# Nanobody design against a LysR family transcriptional regulator

The target is a LysR family transcriptional regulator from Pseudomonadota, possibly a single domain of it.

Target sequence: MFDPRLLRAFVTIFESGSFTAAADKLHLTQSTISQQLARLEESVGHSLIDRTARPLQLTASGEYLIGYAQRILTLQQEAEAVLKDPAGSIPIP

Starting nanobody (numbered sequentially along the chain): QVQLVESGGGLVQAGGSLRLSCAASERTLRYFNIGWFRQAPGKEREFVAAIRAFGDSTDYADSVKGRFTISRDNNKNTISLQMNSLKPEDTAVYYCAAGAYLQRDLRTQEYLHWGQGTQVTVSS

Co-folded model of the target and the binder:
Amino acid sequence: MFDPRLLRAFVTIFESGSFTAAADKLHLTQSTISQQLARLEESVGHSLIDRTARPLQLTASGEYLIGYAQRILTLQQEAEAVLKDPAGSIPIP
Amino acid sequence: QVQLVESGGGLVQAGGSLRLSCAASERTLRYFNIGWFRQAPGKEREFVAAIRAFGDSTDYADSVKGRFTISRDNNKNTISLQMNSLKPEDTAVYYCAAGAYLQRDLRTQEYLHWGQGTQVTVSS
């Protein structure tokens, strides 16, 4: 259900405030990031971003999900950092 | 776009206090790391204080630690900077800024949205 790439698109759109800014930050096309958001919305069965609002706003479901999405991605980032920590002296083959 | 508005600046005598506030008109600040920066005339913008989203984790510049307190009021959707024991060297334009939650270091992270600033002047 929660593909990290789809969660990252959702979080980045929200934090950046626009699809264009989010696409630039992720080095993706606007079409690609829009598709990634649409896939996440389809997977959860709810719209997450109100695209008609100016500025962009979270829907009620988006408000519910955004905090979980941020924390899921943070845990992933932390786990990856532990595995890559040179001070840990555990080379990854 | 997230629009940030600072308030609470003004003129105060050395040793005095001011409370700055940062608000957003159309988006909750709850999900952002929020930082305060300042810039004196002819100087580079410098970090003052920051608070992480969701928790109370904070960071302060050494020059303000113990005198300034950053806090979050999610009910009012505001971030405050309480500035006590003010000194003339604290005179600057103070900016609030919102950054992505996923950044590790509040002091060095990129801040995506900035306010227009509020002037703080501390007379000797």

All structures and binding changes here come from a computational model that evaluates predicted interfaces, and none is measured.

## 1. F54N/Y101N/H113N

The variant F54N/Y101N/H113N ranks below the starting design. In that design, F54 (CDR2) rests against target G67, while Y101 and H113 (CDR3) hydrogen-bond with target E15 and lie against target Q70 and S16, respectively. With asparagines replacing these rings, the model cannot place the binder reliably. Lost packing surface is a likely cause, though no single mutation can be blamed.

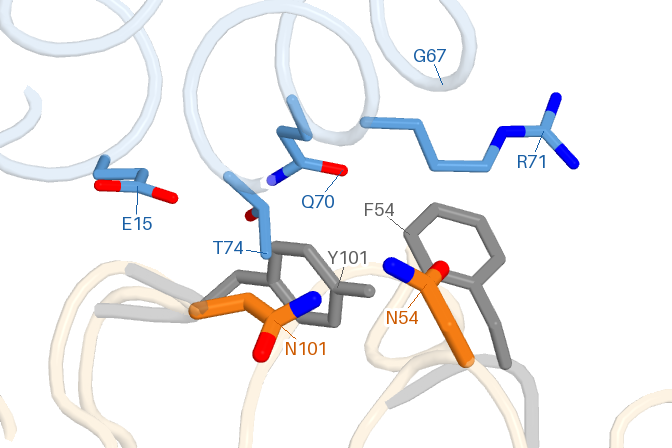
Y101N and F54N overlaid on the earlier pose near target E15, G67 and Q70, with old side chains gray, new ones orange and target residues blue. Only one of the repeated predictions is pictured each time, with dashes for its possible hydrogen bonds; a bond that most other predictions lack is treated as absent in the text.

## 2. G55D

With G55D in CDR2, the modelled interaction gets stronger. The glycine has no consistent contact, and the aspartate only grazes P93 at the end of the target chain. Elsewhere, binder Y31 gains packing against target Q70 and binder E26 leaves target P55. These small changes do not clearly explain the gain. G55D is carried forward.

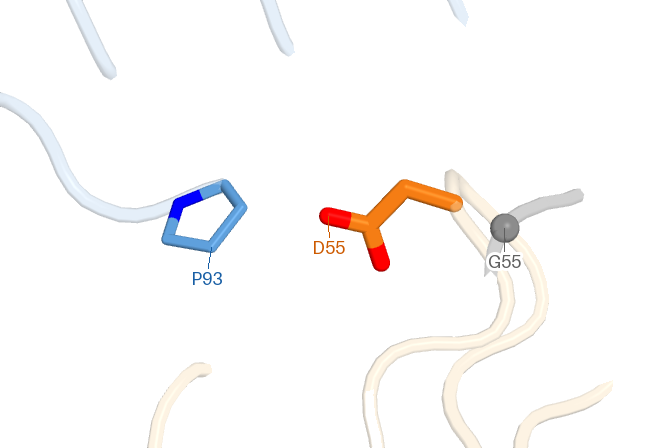
G55D beside target P93, with the old binder overlaid on the new pose.

## 3. A100S

A100S in CDR3 comes out ahead in the prediction. Alanine only brushes target E15, whereas serine hydrogen-bonds to it. A small hydroxyl plausibly suits this spot because it gives the glutamate a partner while adding little bulk. Binder Y101 also gains contact with target R71, and Y31 loses its packing against target Q70. S100 joins the best design so far.

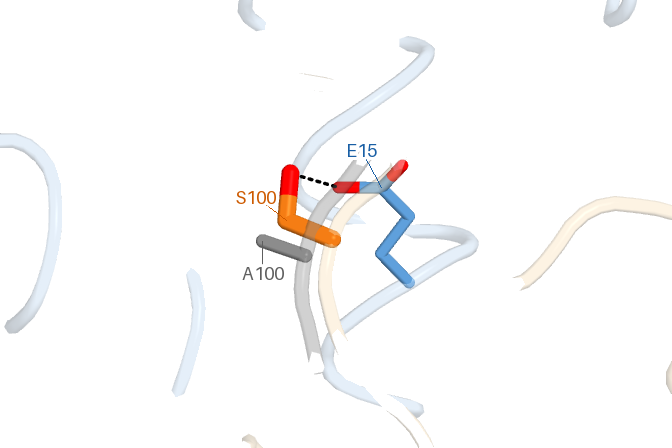
A100S next to target E15.

## 4. R27H/Y31H/F32T

Changing CDR1 with R27H/Y31H/F32T makes the modelled interaction much weaker. H27 keeps the arginine's contacts with target F14 but loses the hydrogen bond to the backbone of target L56. H31 preserves the tyrosine's contacts with target F14, I66 and Q70 and bonds to E63. Binder F32 lies against target F14 and E15, while the smaller threonine scarcely reaches F14. The changes at 27 and 32 look the likelier causes, although neither is isolated.

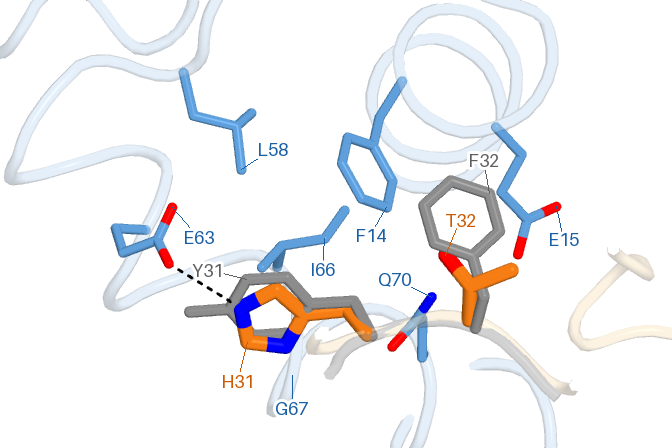
Y31H and F32T among target F14, E15, E63, I66 and Q70.

## 5. Y101N

On its own, Y101N ranks far lower than the best design so far. This CDR3 tyrosine lies against Q70 and R71 on a target helix, and its backbone hydrogen-bonds to target E15. The variant has no dependable predicted pose. Since asparagine could make the same backbone bond, the missing ring is the probable cause: it offers a broad face to those long polar side chains.

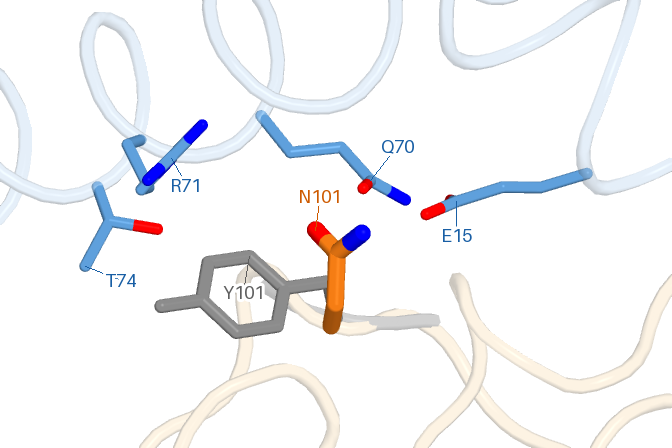
Y101N overlaid on the earlier pose near target E15, Q70 and R71.

## 6. Y31E/Y101L/L112N

Y31E/Y101L/L112N falls far behind in the prediction. Before the change, binder Y31 covers target F14 and I66, Y101 meets target Q70 and R71, and L112 (CDR3) leans on target E15 and K25. Afterwards the model finds no convincing arrangement. A charge beside hydrophobic residues, a lost ring and a polar replacement for leucine could each contribute, so leucine at 101 cannot be judged separately.

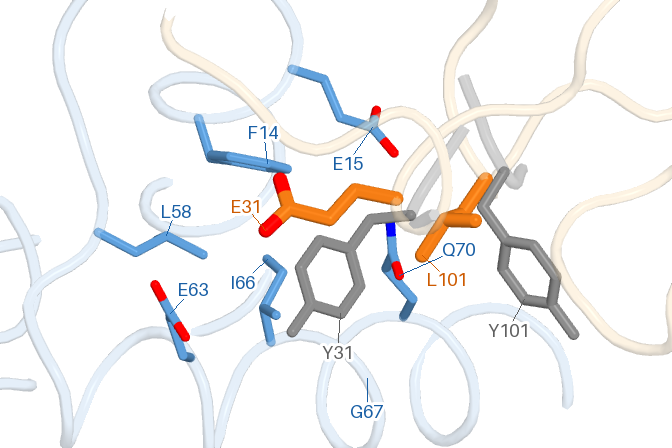
Y101L and Y31E overlaid on the earlier pose near target F14, E15, I66 and Q70.

## 7. F32Y/Q103N

The pair F32Y/Q103N ranks higher. Y32 in CDR1 keeps the phenylalanine's packing against target F14 and E15 and adds hydrogen bonds to their backbone, as its new hydroxyl allows. Position 103 in CDR3 makes no lasting contact with either side chain, but neighboring L102 shifts from target T74 toward V11 and Q70. The tyrosine is the more visible explanation, though it is not tested alone. Both mutations are kept.

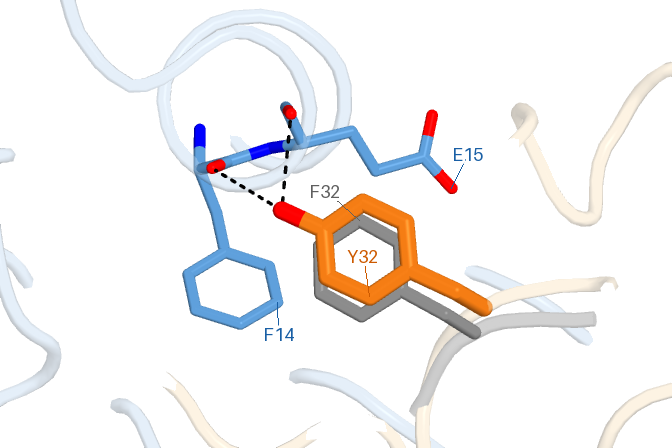
F32Y beside target F14 and E15.

## 8. Y31N/Y101A

The modelled interaction weakens sharply with Y31N/Y101A. Binder Y31 covers target F14 and I66 and Y101 lies against target Q70 and R71, but with small side chains in their place the pose becomes uncertain. This fits the earlier sign that 101 needs its ring, and leaves the separate cost of N31 unknown.

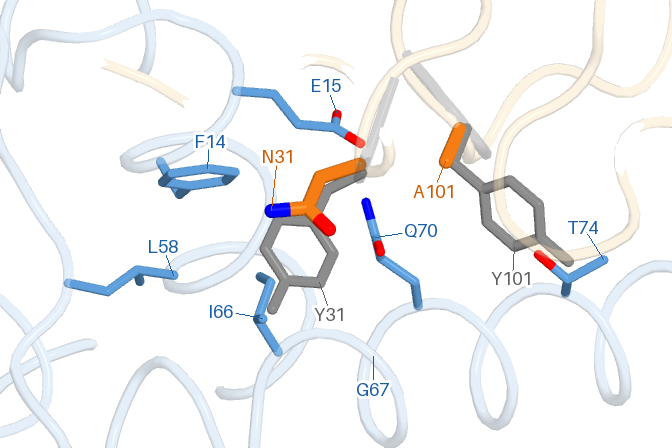
Y31N and Y101A overlaid on the earlier pose near target F14, I66 and Q70.

## 9. R27E

R27E, a charge reversal in CDR1, ranks much worse. The arginine lies along target F14 and hydrogen-bonds to the backbone of target F14 and L56. No reliable pose emerges with glutamate. Its shorter side chain cannot donate hydrogen bonds to backbone carbonyls, and its negative charge may be unwelcome near target E15 and E63.

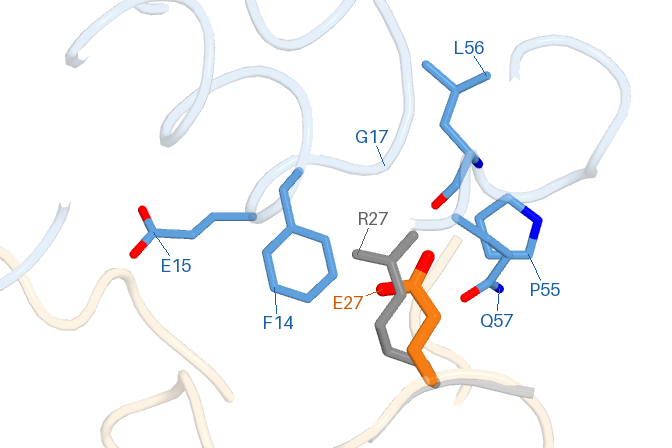
R27E overlaid on the earlier pose near target F14, E15 and L56.

## 10. R27S/L102V

R27S/L102V comes out well behind in the prediction. Serine holds none of the arginine's contacts with target F14 and L56. In CDR3, L102 touches target V11, Q70 and L73 and bonds through its backbone to Q77. Valine still reaches Q70, L73 and Q77, but loses V11 and that bond. Binder E26 and F54 also let go of target Q57 and R71, respectively. Shortening either mutated side chain may be costly.

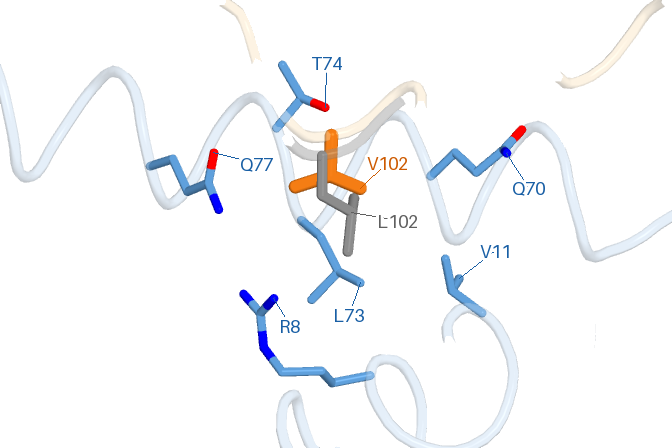
L102V among target V11, Q70, L73 and Q77.

## 11. L102T

With L102T alone, the design ranks lower. The leucine's contacts with target V11, Q70, L73 and Q77 give way to a glancing touch on T74. Binder Y31 gains a hydrogen bond to target E63, which apparently does not compensate. Threonine is probably too short and polar for the hydrophobic patch formed by target V11 and L73.

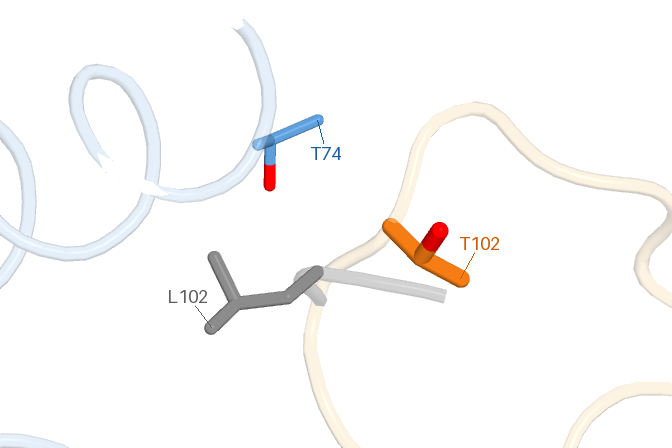
L102T near target T74, with the old binder overlaid on the new pose.

## 12. Y32L/S100N/L112I

Y32L/S100N/L112I leaves the modelled interaction far weaker. L32 loses the tyrosine's hold on target F14 and E15, and I112 loses the leucine's hold on target E15 and K25. N100 touches target E15 without the serine's hydrogen bond, bonding instead to Q70 through its own backbone. The binder shifts, and its R27 comes away from target F14 and L56. All three mutations disturb contacts around E15, suggesting that this area helps set the pose.

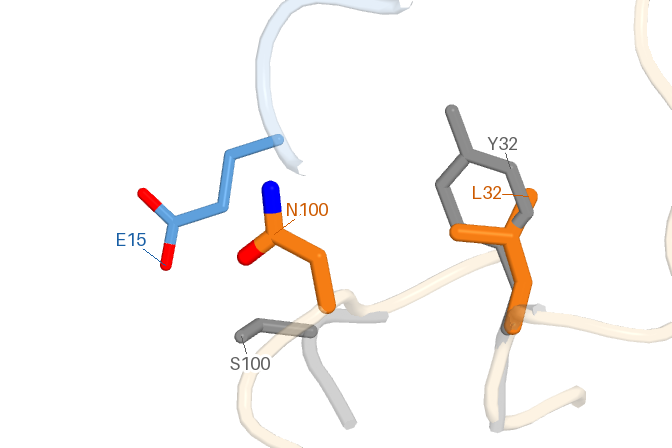
S100N and Y32L near target E15, with the old binder overlaid on the new pose.

## 13. Y31T/L112F

The variant Y31T/L112F ranks worse than the best design so far. T31 retains contact with target F14 and the backbone bond to Q70 but no longer reaches I66. F112 keeps target E15 and loses K25. Binder R27 trades its bonds to the target backbone for a salt bridge with E63, and binder R52 pairs with target E78. The new charge pairs seem insufficient to offset the losses, and the two mutations cannot be separated.

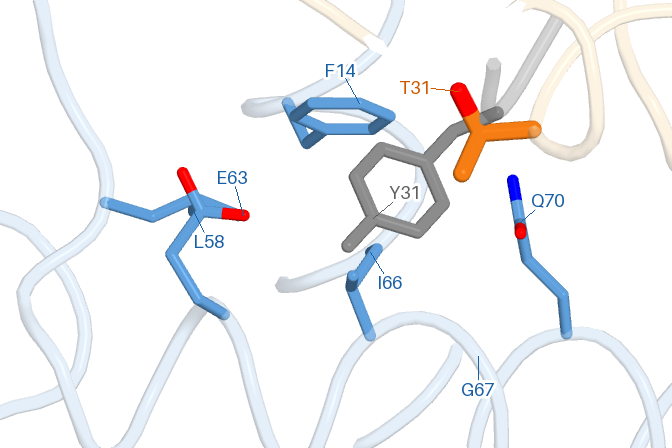
Y31T among target F14, E63, I66 and Q70.

## 14. E26D/S100Y

E26D/S100Y drops far down the ranking. Before the change, the backbone of E26 (CDR1) bonds to target Q57 and binder S100 bonds to target E15. The model cannot settle on a placement for the variant. Aspartate could in principle keep a backbone bond, so crowding by the bulky tyrosine near E15 is the likelier, though unproven, cause.

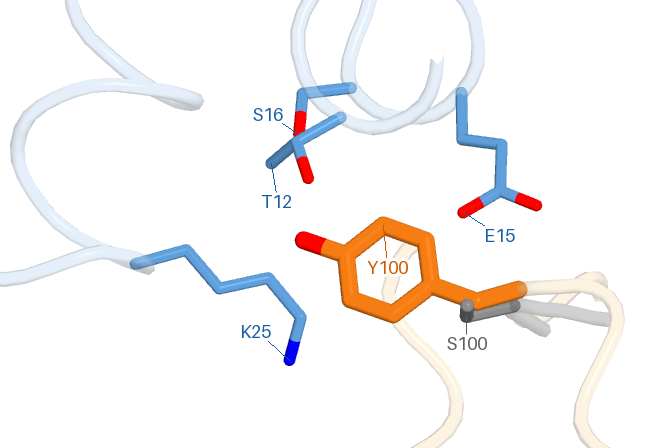
S100Y overlaid on the earlier pose near target T12, E15, S16 and K25.

## 15. Y32N

The single mutation Y32N greatly weakens the modelled interaction. Asparagine retains neither the tyrosine's packing nor its hydrogen bonds at target F14 and E15. The pose moves, and binder E26 and R27 lose their hydrogen bonds to the target too. Together with the threonine and leucine variants, this suggests that an aromatic ring at 32 helps seat CDR1.

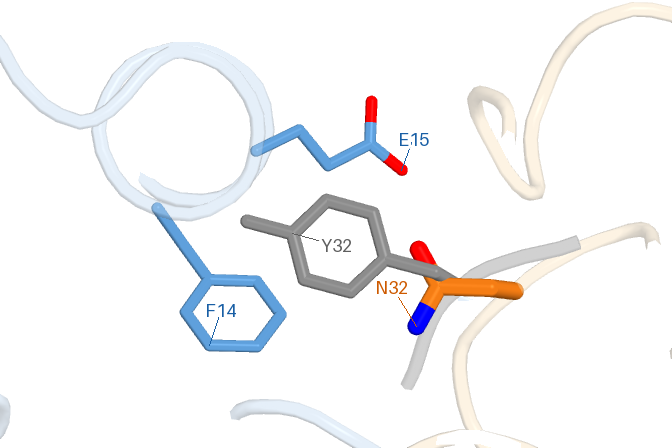
Y32N beside target F14 and E15.

## 16. F54L

F54L in CDR2 ranks much lower. Phenylalanine spans target G67, Q70 and R71, while leucine reaches only Q70. Binder Y101 also loses target R71, and L102 loses target V11 and Q70, despite new contacts from Y31 to target Q70 and from Y101 to target V11. Hydrophobicity alone seems inadequate here, probably because a flat ring covers the helix surface beside the glycine better than a branched chain.

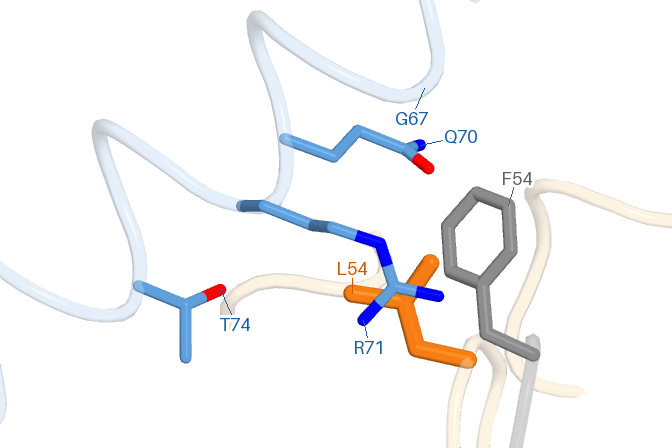
F54L near target G67, Q70, R71 and T74.

## 17. Y31H/Y32F/R107K

Y31H/Y32F/R107K comes out ahead in the prediction. H31 keeps target F14 and the backbone bond to Q70, gives up I66, and adds packing and a further hydrogen bond at Q70, which suits a ring that is also polar. F32 still lies against target F14 and E15, without the tyrosine's hydrogen bonds. Neither residue at 107 in CDR3 makes a stable contact.

Binder R27 loses its bonds to the target backbone, R52 pairs with target E78, and F54 gains target T74 and L75. A similar rearrangement accompanies the lower-ranked Y31T/L112F, so it is unlikely to explain the gain alone. H31 may contribute but is not isolated. All three mutations are kept.

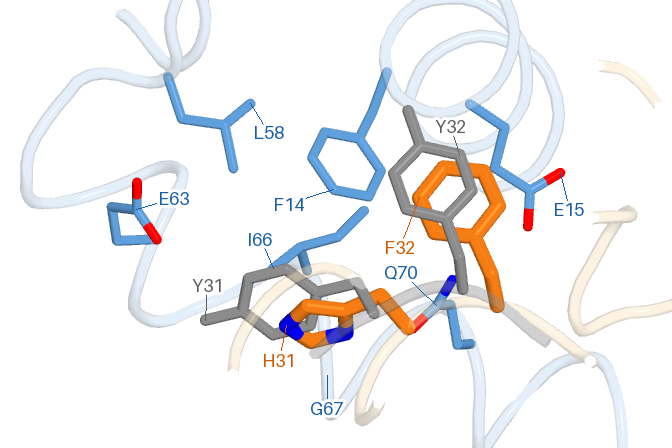
Y31H and Y32F among target F14, E15, I66 and Q70.

## Final design

The best design overall comes from variant 17. It ranks far above the start and has a confidently predicted interface. It carries Y31H/G55D/A100S/Q103N/R107K, with position 32 back at its original phenylalanine.

Final sequence: QVQLVESGGGLVQAGGSLRLSCAASERTLRHFNIGWFRQAPGKEREFVAAIRAFDDSTDYADSVKGRFTISRDNNKNTISLQMNSLKPEDTAVYYCAAGSYLNRDLKTQEYLHWGQGTQVTVSS

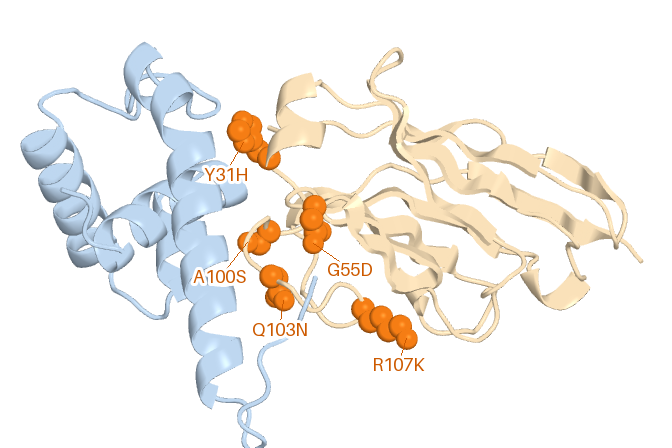
The final complex, with the target pale blue, the binder pale orange and side chains that differ from the start as orange spheres.

## What the target wants

Around target F14 and E15, the predictions favor an aromatic ring at binder 32, either phenylalanine or tyrosine, and a small hydrogen-bonding serine at 100. Histidine or tyrosine at 31 links F14 to target Q70. Binder L112 and H113 also contact E15, though neither is varied alone.

Along the target helix carrying Q70 to E78, the predictions favor phenylalanine at 54, tyrosine at 101 and leucine at 102, which reaches target V11 and L73. Arginine is preferred at 27, where it ends up paired with target E63, and binder R52 and R104 form salt bridges with target E78. D55 is favored for unclear reasons, while N103 and K107 have no demonstrated role.

The predictions argue against removing the rings at 32, 54 or 101, putting a short polar residue at 102, or making 27 acidic. Larger residues at 100 and non-aromatic ones at 31 also look unfavorable, although that evidence comes only from combined mutations.